# Reshaping a nanobody against a DjlA domain protein

The target was the co-chaperone DjlA N-terminal domain-containing protein from Rhodothermales.

Target sequence: MIERDFLLRQVHQLAQVLAAVIGRRGEGDHVEAEEALAEGLQSTLGVRLDRLRAMSRPEVTALVSEDGAVSAEKAVALADVLSEDAEAEGRVRARWLYEAALAVGGPVPFDVQARLDALPEG

Starting nanobody, numbered sequentially along the chain: QVQLQESGGGLVQAGGSLRLSCAASGSTLGILRTGWYRQAPGKQRELVAHSYSGGNTYYADSVKGRFTISRDNAKNTVYLQMNSLKPEDTAVYYCNAAVLRGPYSIEFYWGQGTQVTVSS

Co-folded model of the target and the binder:
Amino acid sequence: MIERDFLLRQVHQLAQVLAAVIGRRGEGDHVEAEEALAEGLQSTLGVRLDRLRAMSRPEVTALVSEDGAVSAEKAVALADVLSEDAEAEGRVRARWLYEAALAVGGPVPFDVQARLDALPEG
Amino acid sequence: QVQLQESGGGLVQAGGSLRLSCAASGSTLGILRTGWYRQAPGKQRELVAHSYSGGNTYYADSVKGRFTISRDNAKNTVYLQMNSLKPEDTAVYYCNAAVLRGPYSIEFYWGQGTQVTVSS
Repeated sequence: MIERDFLLRQVHQLAQVLAAVIGRRGEGDHVEAEEALAEGLQSTLGVRLDRLRAMSRPEVTALVSEDGAVSAEKAVALADVLSEDAEAEGRVRARWLYEAALAVGGPVPFDVQARLDALPEG
Repeated sequence: QVQLQESGGGLVQAGGSLRLSCAASGSTLGILRTGWYRQAPGKQRELVAHSYSGGNTYYADSVKGRFTISRDNAKNTVYLQMNSLKPEDTAVYYCNAAVLRGPYSIEFYWGQGTQVTVSS
């Protein structure tokens, strides 16, 4: 299905963004990590990072919804990326996205609750 | 796919030291980052330290200068040396690894946790 293929490409792109951010952080390249985060979100979702950090819960939930229904895979993938944001506002959105994925009631990775619990404060 | 086994927890007096170990086994190729988190009763799990495969480290402010994360790549093991322990460090300590699985997947693995209790 075209819709499934598109969703998988976005989920895969978000995983690549996450790997790039973690890699840049691991080299001490914090500015480059922020650039990788921002560029990856723009390229994958068409959203600037500063806009995403300001979104309401319904707005950020809509980014990961298809036809009014949350895609748990996309929600978890985006939450994983935003959990690496150096700014607390990105991590707040990661929390909301993990919560949204858990609320769907479908299959999610076993450890999503643990990822949610591990989000840094401030 | 990856199993993480923590060890080294226990009861220790304030001011004492402990060394935690996190041994990784299984399909350990692709580990990007290994870290320690802790959770005290009634509190959220919090990040303590990360060790990145690229060499960098990170510490939470509450443990800087007292805790040191290190690794032994030959043993696939990450250590957390905890010095000058305080009662506030009492928690279950969990090991976590972020692992790249091919070009399209990041997986996270958690250990079962090891209890650290610091008495006054």

No measurements support these structures or binding outcomes; both are predictions.

## The CDR loops and the target's helices

The first step combined S53A, S105T and F108Y, and predicted affinity stood about level with that of the starting design. Binder position 53 made no lasting contact either way, and position 105 only grazed target Ala15. In CDR3, Phe108 had rested against target Leu18, Asp80 and Arg115, while the more polar tyrosine kept only Arg115. The starting design remained the template, the best design so far and the basis for the next step.

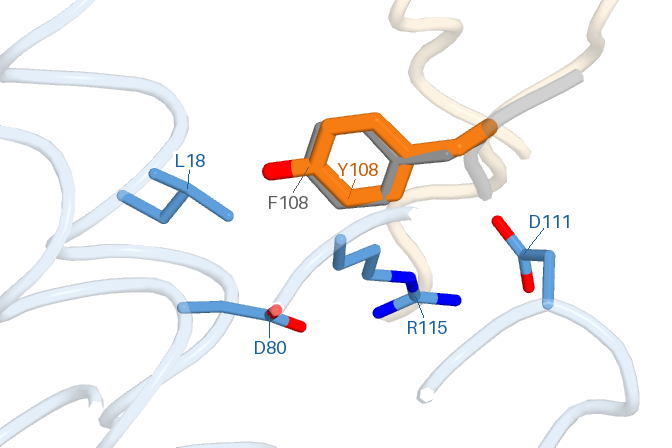
F108Y beside target Leu18, Asp80, Asp111 and Arg115, with the old side chain gray, the new one orange and target residues blue. Here and below, any dashes link polar atoms that lie close in one sampled model; the text goes by what most predictions agree on, which may be fewer bonds.

With R33I, G55S and I106V swapped in, the nanobody ended up a far weaker predicted binder. It could not be placed reliably, so its new contacts were unknown. In the template, binder Arg33 lay against target Ile22 and formed a salt bridge with Glu84, Gly55 brushed target Gly26, and Ile106 covered target Ala15, Leu18 and Ala19. Removing the positive charge was one plausible cause among several.

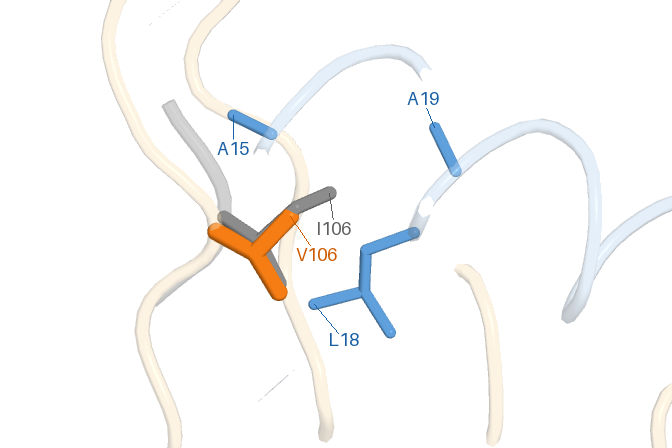
I106V overlaid on the earlier pose, with target Ala15, Leu18 and Ala19.

When the binder carried G54R, L100F and F108Y, its computed affinity rose, and this variant became the template. In CDR2, Gly54 had only skimmed target Gly26, whereas Arg54 stretched along Gly23, Gly26 and Glu27 and formed a salt bridge with the glutamate. In CDR3, Phe100 settled onto target Ala19, which leucine had hardly reached. Tyr108 again kept only target Arg115, and framework Arg45 lost its contact with target Asp117. The new charge pair and larger nonpolar surface probably helped, though neither was tested alone.

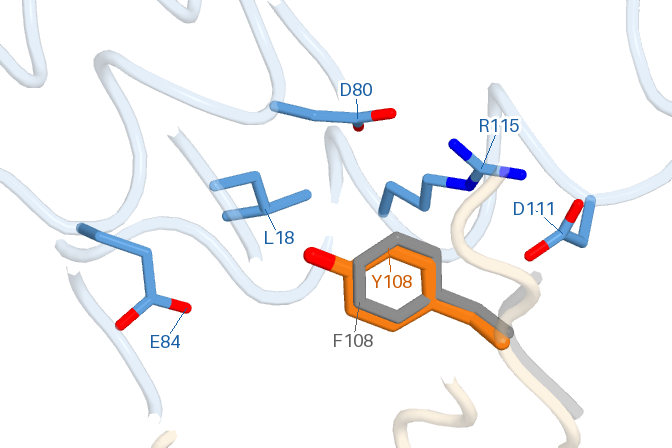
F108Y with target Leu18, Asp80, Glu84, Asp111 and Arg115.

## CDR2 at the end of a target helix

After R54N, N56Q and I106V, the binder showed a large loss in predicted affinity and had no dependable pose. Asparagine at 54 could not supply the salt bridge to target Glu27. Binder Asn56 had hydrogen-bonded to the backbone of target Arg25 and Gly26, a close fit that the longer glutamine may have upset. Valine also shortened the side chain facing target Leu18 and Ala19.

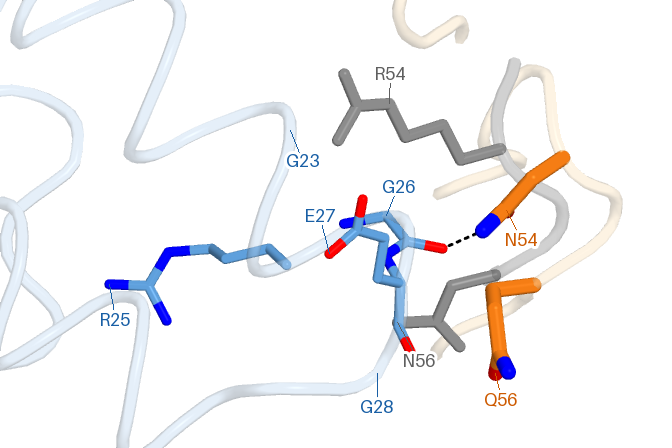
N56Q and R54N near target Gly23, Arg25, Gly26, Glu27 and Gly28.

The Y52A, R54Y and N56V variant, built from the same template, was modelled as much the weaker binder. It lacked the Tyr52 ring that had covered target Ile22, Arg25 and Gly26, along with the charge of Arg54 and the amide of Asn56. No trustworthy pose emerged, perhaps because so much of CDR2's contact surface changed at once.

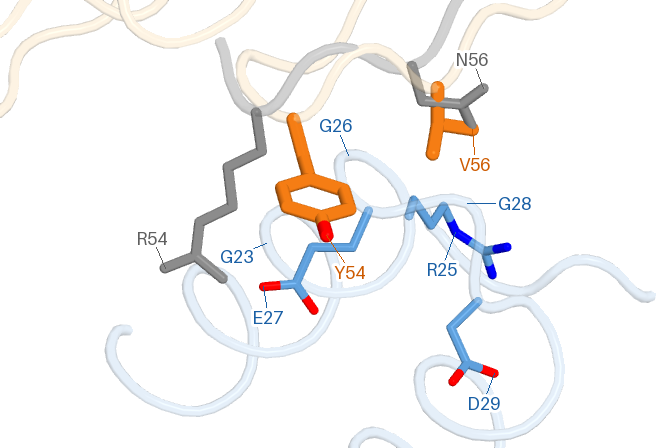
R54Y and N56V overlaid on the earlier pose, with target Gly23 and Arg25 through Asp29.

## Around target Ala19 and along its helix

Predicted affinity after L32N stood far below that of the template. Leu32, in CDR1, had nestled against target Ala19 and Ile22, and the variant had no reliable placement. Asparagine is close to leucine in size, but its amide needs hydrogen-bond partners that those nonpolar side chains cannot offer, which likely explained the loss.

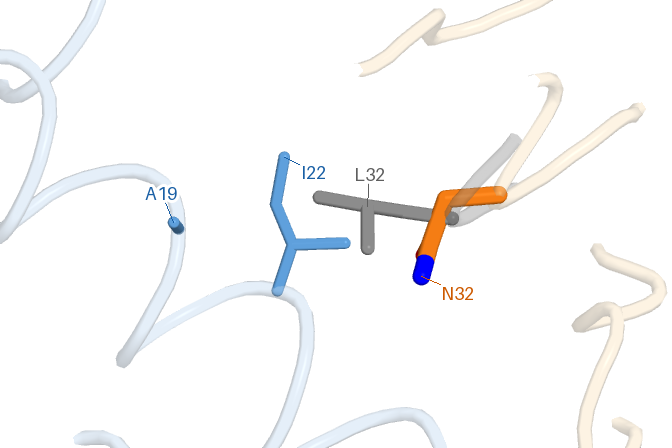
L32N facing target Ala19 and Ile22.

Swapping in R33G, I106L and Y108A left a far weaker binder in the prediction, with its position on the target unresolved. Glycine removed the side chain that paired with target Glu84, alanine removed the ring lying on target Arg115, and leucine changed the branching beside target Leu18 and Ala19. Their separate costs could not be told apart.

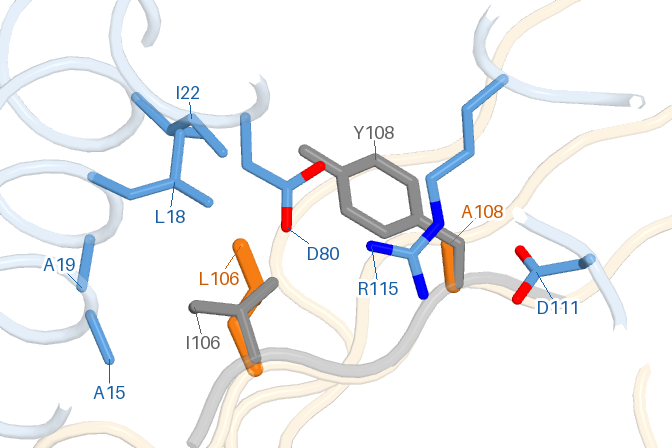
I106L and Y108A overlaid on the earlier pose, with target Ala15, Leu18, Ala19, Ile22, Asp80, Asp111 and Arg115.

With the binder carrying R54Q, G55I and I106L, expected affinity fell steeply, and the pose was again uncertain. Glutamine lacks the charge that had matched target Glu27, while isoleucine at 55 may have crowded target Gly26 or strained the CDR2 turn. I106L, shared with the previous step, could also have contributed.

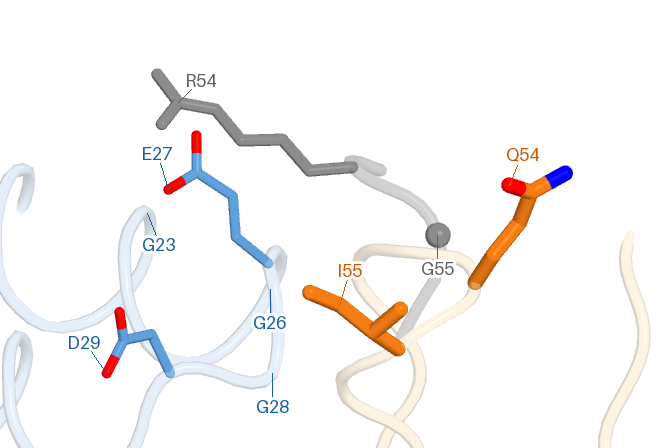
R54Q and G55I overlaid on the earlier pose, with target Gly23 and Gly26 through Asp29.

After I106T alone, the binder showed a large computed loss in affinity and no convincing pose. Its Ile106 had pressed against target Leu18 and Ala19. Threonine branches at the same carbon but is smaller and bears a hydroxyl, so this patch appeared to need a substantial nonpolar partner.

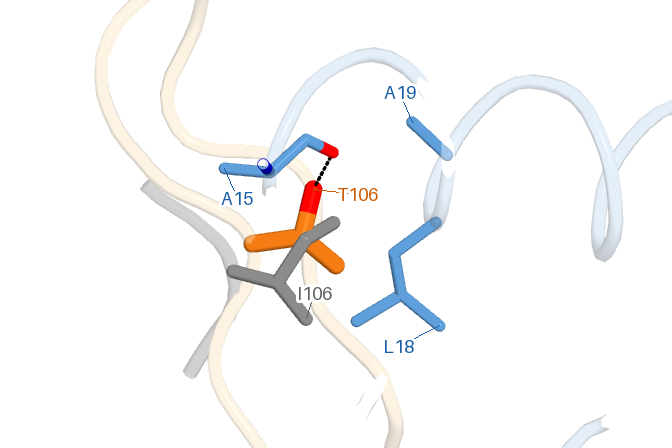
I106T facing target Ala15, Leu18 and Ala19.

The L32I variant was predicted to be a weaker binder than the template, though the drop was smaller than with asparagine. Ile32 still met target Ile22 but no longer covered Ala19. Leucine and isoleucine are isomers, so shape seemed to matter here as well as hydrophobicity.

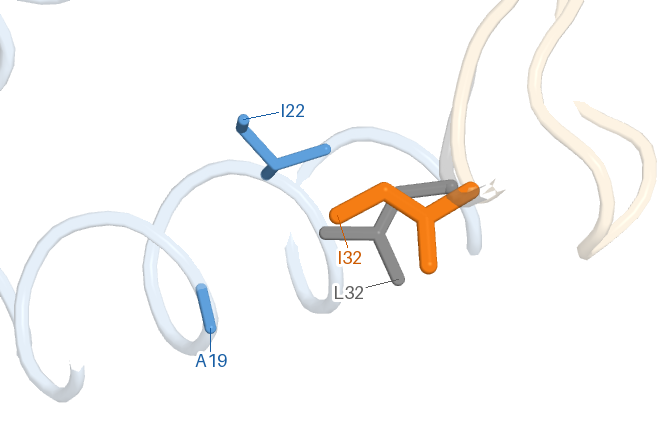
L32I facing target Ala19 and Ile22.

## The tip of CDR3

Modelled affinity after Y104M stood below that of the template. Binder Tyr104 had leaned on target His12, whereas methionine only brushed His12 and Ala15. A flat, rigid ring probably suited the histidine better than a flexible chain did.

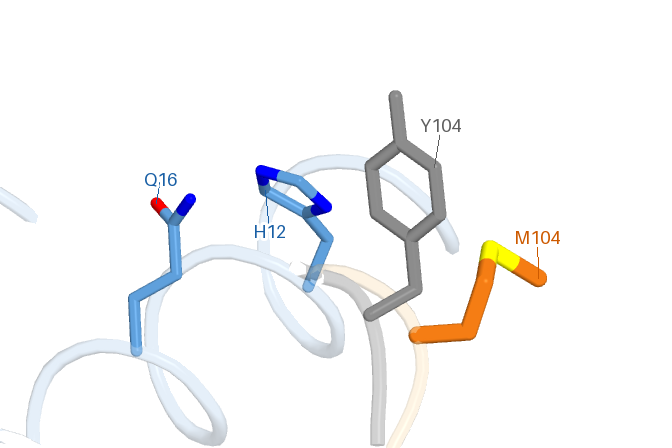
Y104M beside target His12 and Gln16.

With P103G swapped in, the nanobody came out a stronger predicted binder and became the new template. Both residues made a backbone hydrogen bond to target Gln16, so the contacts did not explain the gain. Glycine may have let the loop relax in a way that proline's ring prevented.

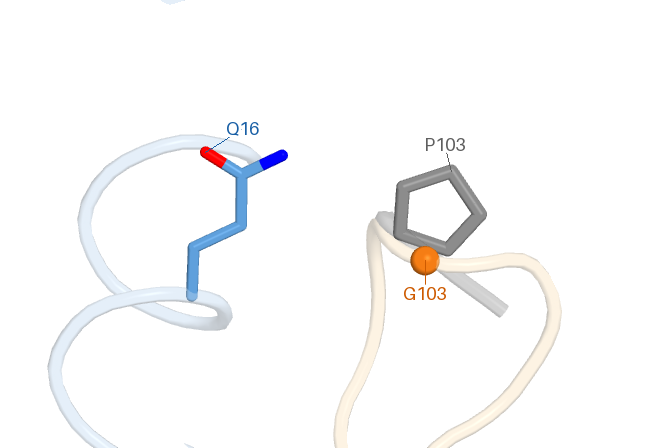
P103G beside target Gln16.

## Across the CDR loops

Once the binder carried Y52N, its predicted affinity fell sharply. Tyr52 had spanned target Ile22, Arg25 and Gly26, but the variant adopted a different pose in which Asn52 merely grazed target Ala118. Together with the earlier variant containing Y52A, this suggested that the large ring helped set the nanobody's orientation.

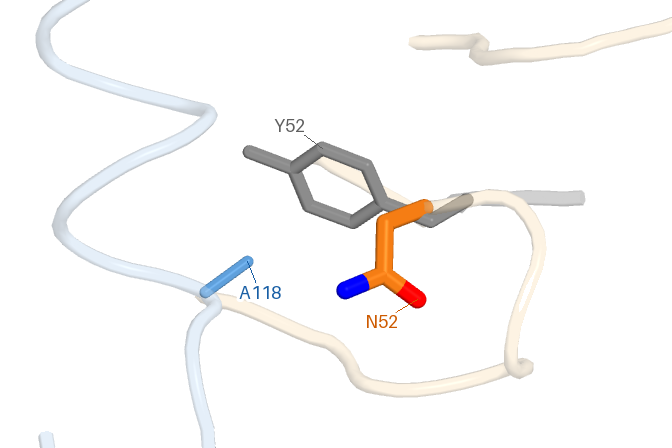
Y52N near target Ala118, with the old binder overlaid on the new pose.

After L29S, A98V and S105T, the binder showed a gain in computed affinity, and all three replacements passed into the template. Their own contacts did not account for it: position 29 still had no steady partner, while 98 and 105 only skimmed target Ile22 and Ala15, respectively.

The differences lay elsewhere in CDR3. Binder Phe100 picked up target Ala15, Tyr104 gained target Gln16, and Tyr108 gained target Asp80. Meanwhile, Gly103 lost its hydrogen bond to target Gln16, and Ile106 left target Ala19. The loop may have settled into a better overall fit.

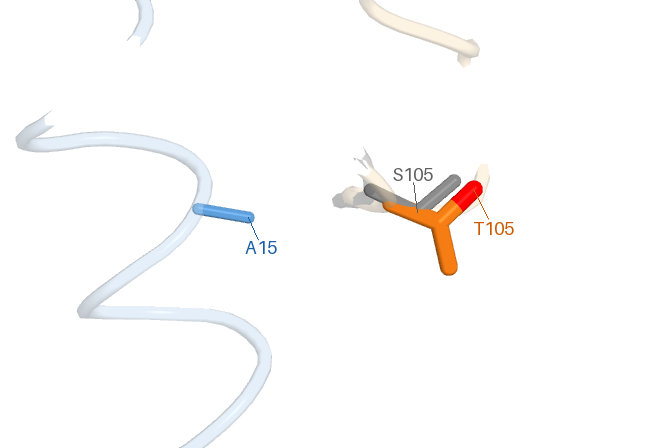
S105T beside target Ala15.

The R54N, Y104G and I106V variant, built from that template, was by far the weaker binder in the prediction. Asn54 touched target Gly26 and hydrogen-bonded to its backbone, but the Glu27 salt bridge was gone. Nearby, binder Asn56 gained a hydrogen bond to target Gly26 and lost the one to Arg25, and binder Gly55 lost its backbone bond to Gly26. Framework Gln44 also parted from target Glu121.

Where Tyr104 had covered target His12 and Gln16, glycine made only glancing contact with His12 and Ala15. Val106 kept isoleucine's contacts with target Ala15 and Leu18, so the other two replacements were the likelier causes.

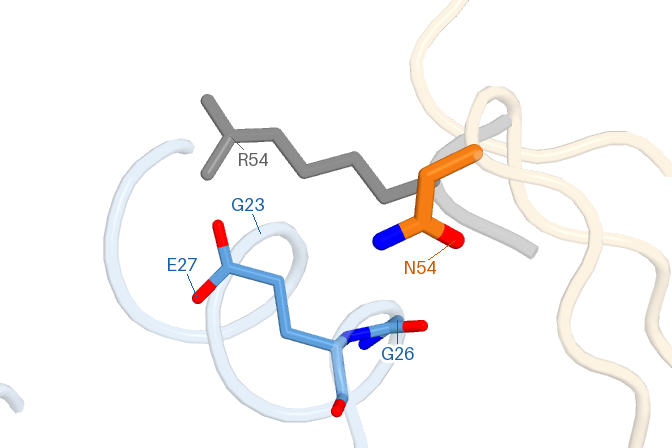
R54N with target Gly23, Gly26 and Glu27.

## The whole interface

The best design carried L29S, G54R, A98V, L100F, P103G, S105T and F108Y. It had a confidently modelled interface and was predicted to bind far better than the starting nanobody.

Final sequence: QVQLQESGGGLVQAGGSLRLSCAASGSTSGILRTGWYRQAPGKQRELVAHSYSRGNTYYADSVKGRFTISRDNAKNTVYLQMNSLKPEDTAVYYCNAVVFRGGYTIEYYWGQGTQVTVSS

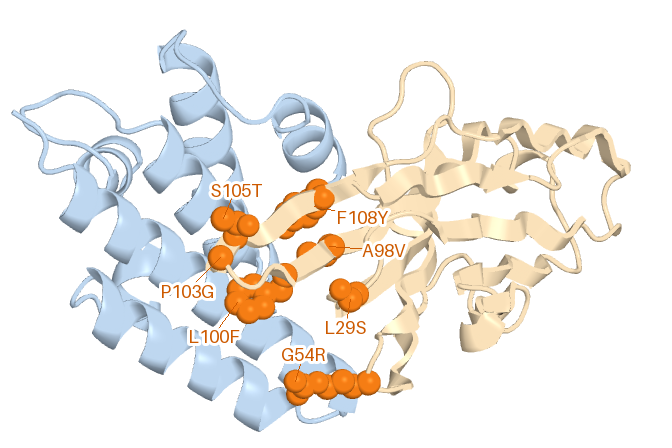
The final complex, with the target pale blue, the binder pale orange and side chains that differ from the start as orange spheres.

The predictions favored nonpolar cover for the target helix bearing Ala15, Leu18, Ala19 and Ile22. Single replacements supported leucine at binder position 32, isoleucine at 106 and tyrosine at 52, as well as tyrosine at 104 against target His12. Binder Phe100 extended this cover, while Tyr108 and framework Tyr37 and Trp110 met the target's Ala114 to Ala118 stretch.

Around that core, the favored designs paired binder Arg33 with target Glu84 and binder Arg54 with target Glu27, and kept the compact Gly55 and Asn56 bonded to the target backbone. The evidence for these came only from combined replacements. At binder position 103, glycine was preferred to proline.

The changes to avoid, by these predictions, were small polar residues at 32, 52 or 106, altered branching at 32, loss of the ring at 104, and combinations that removed either arginine.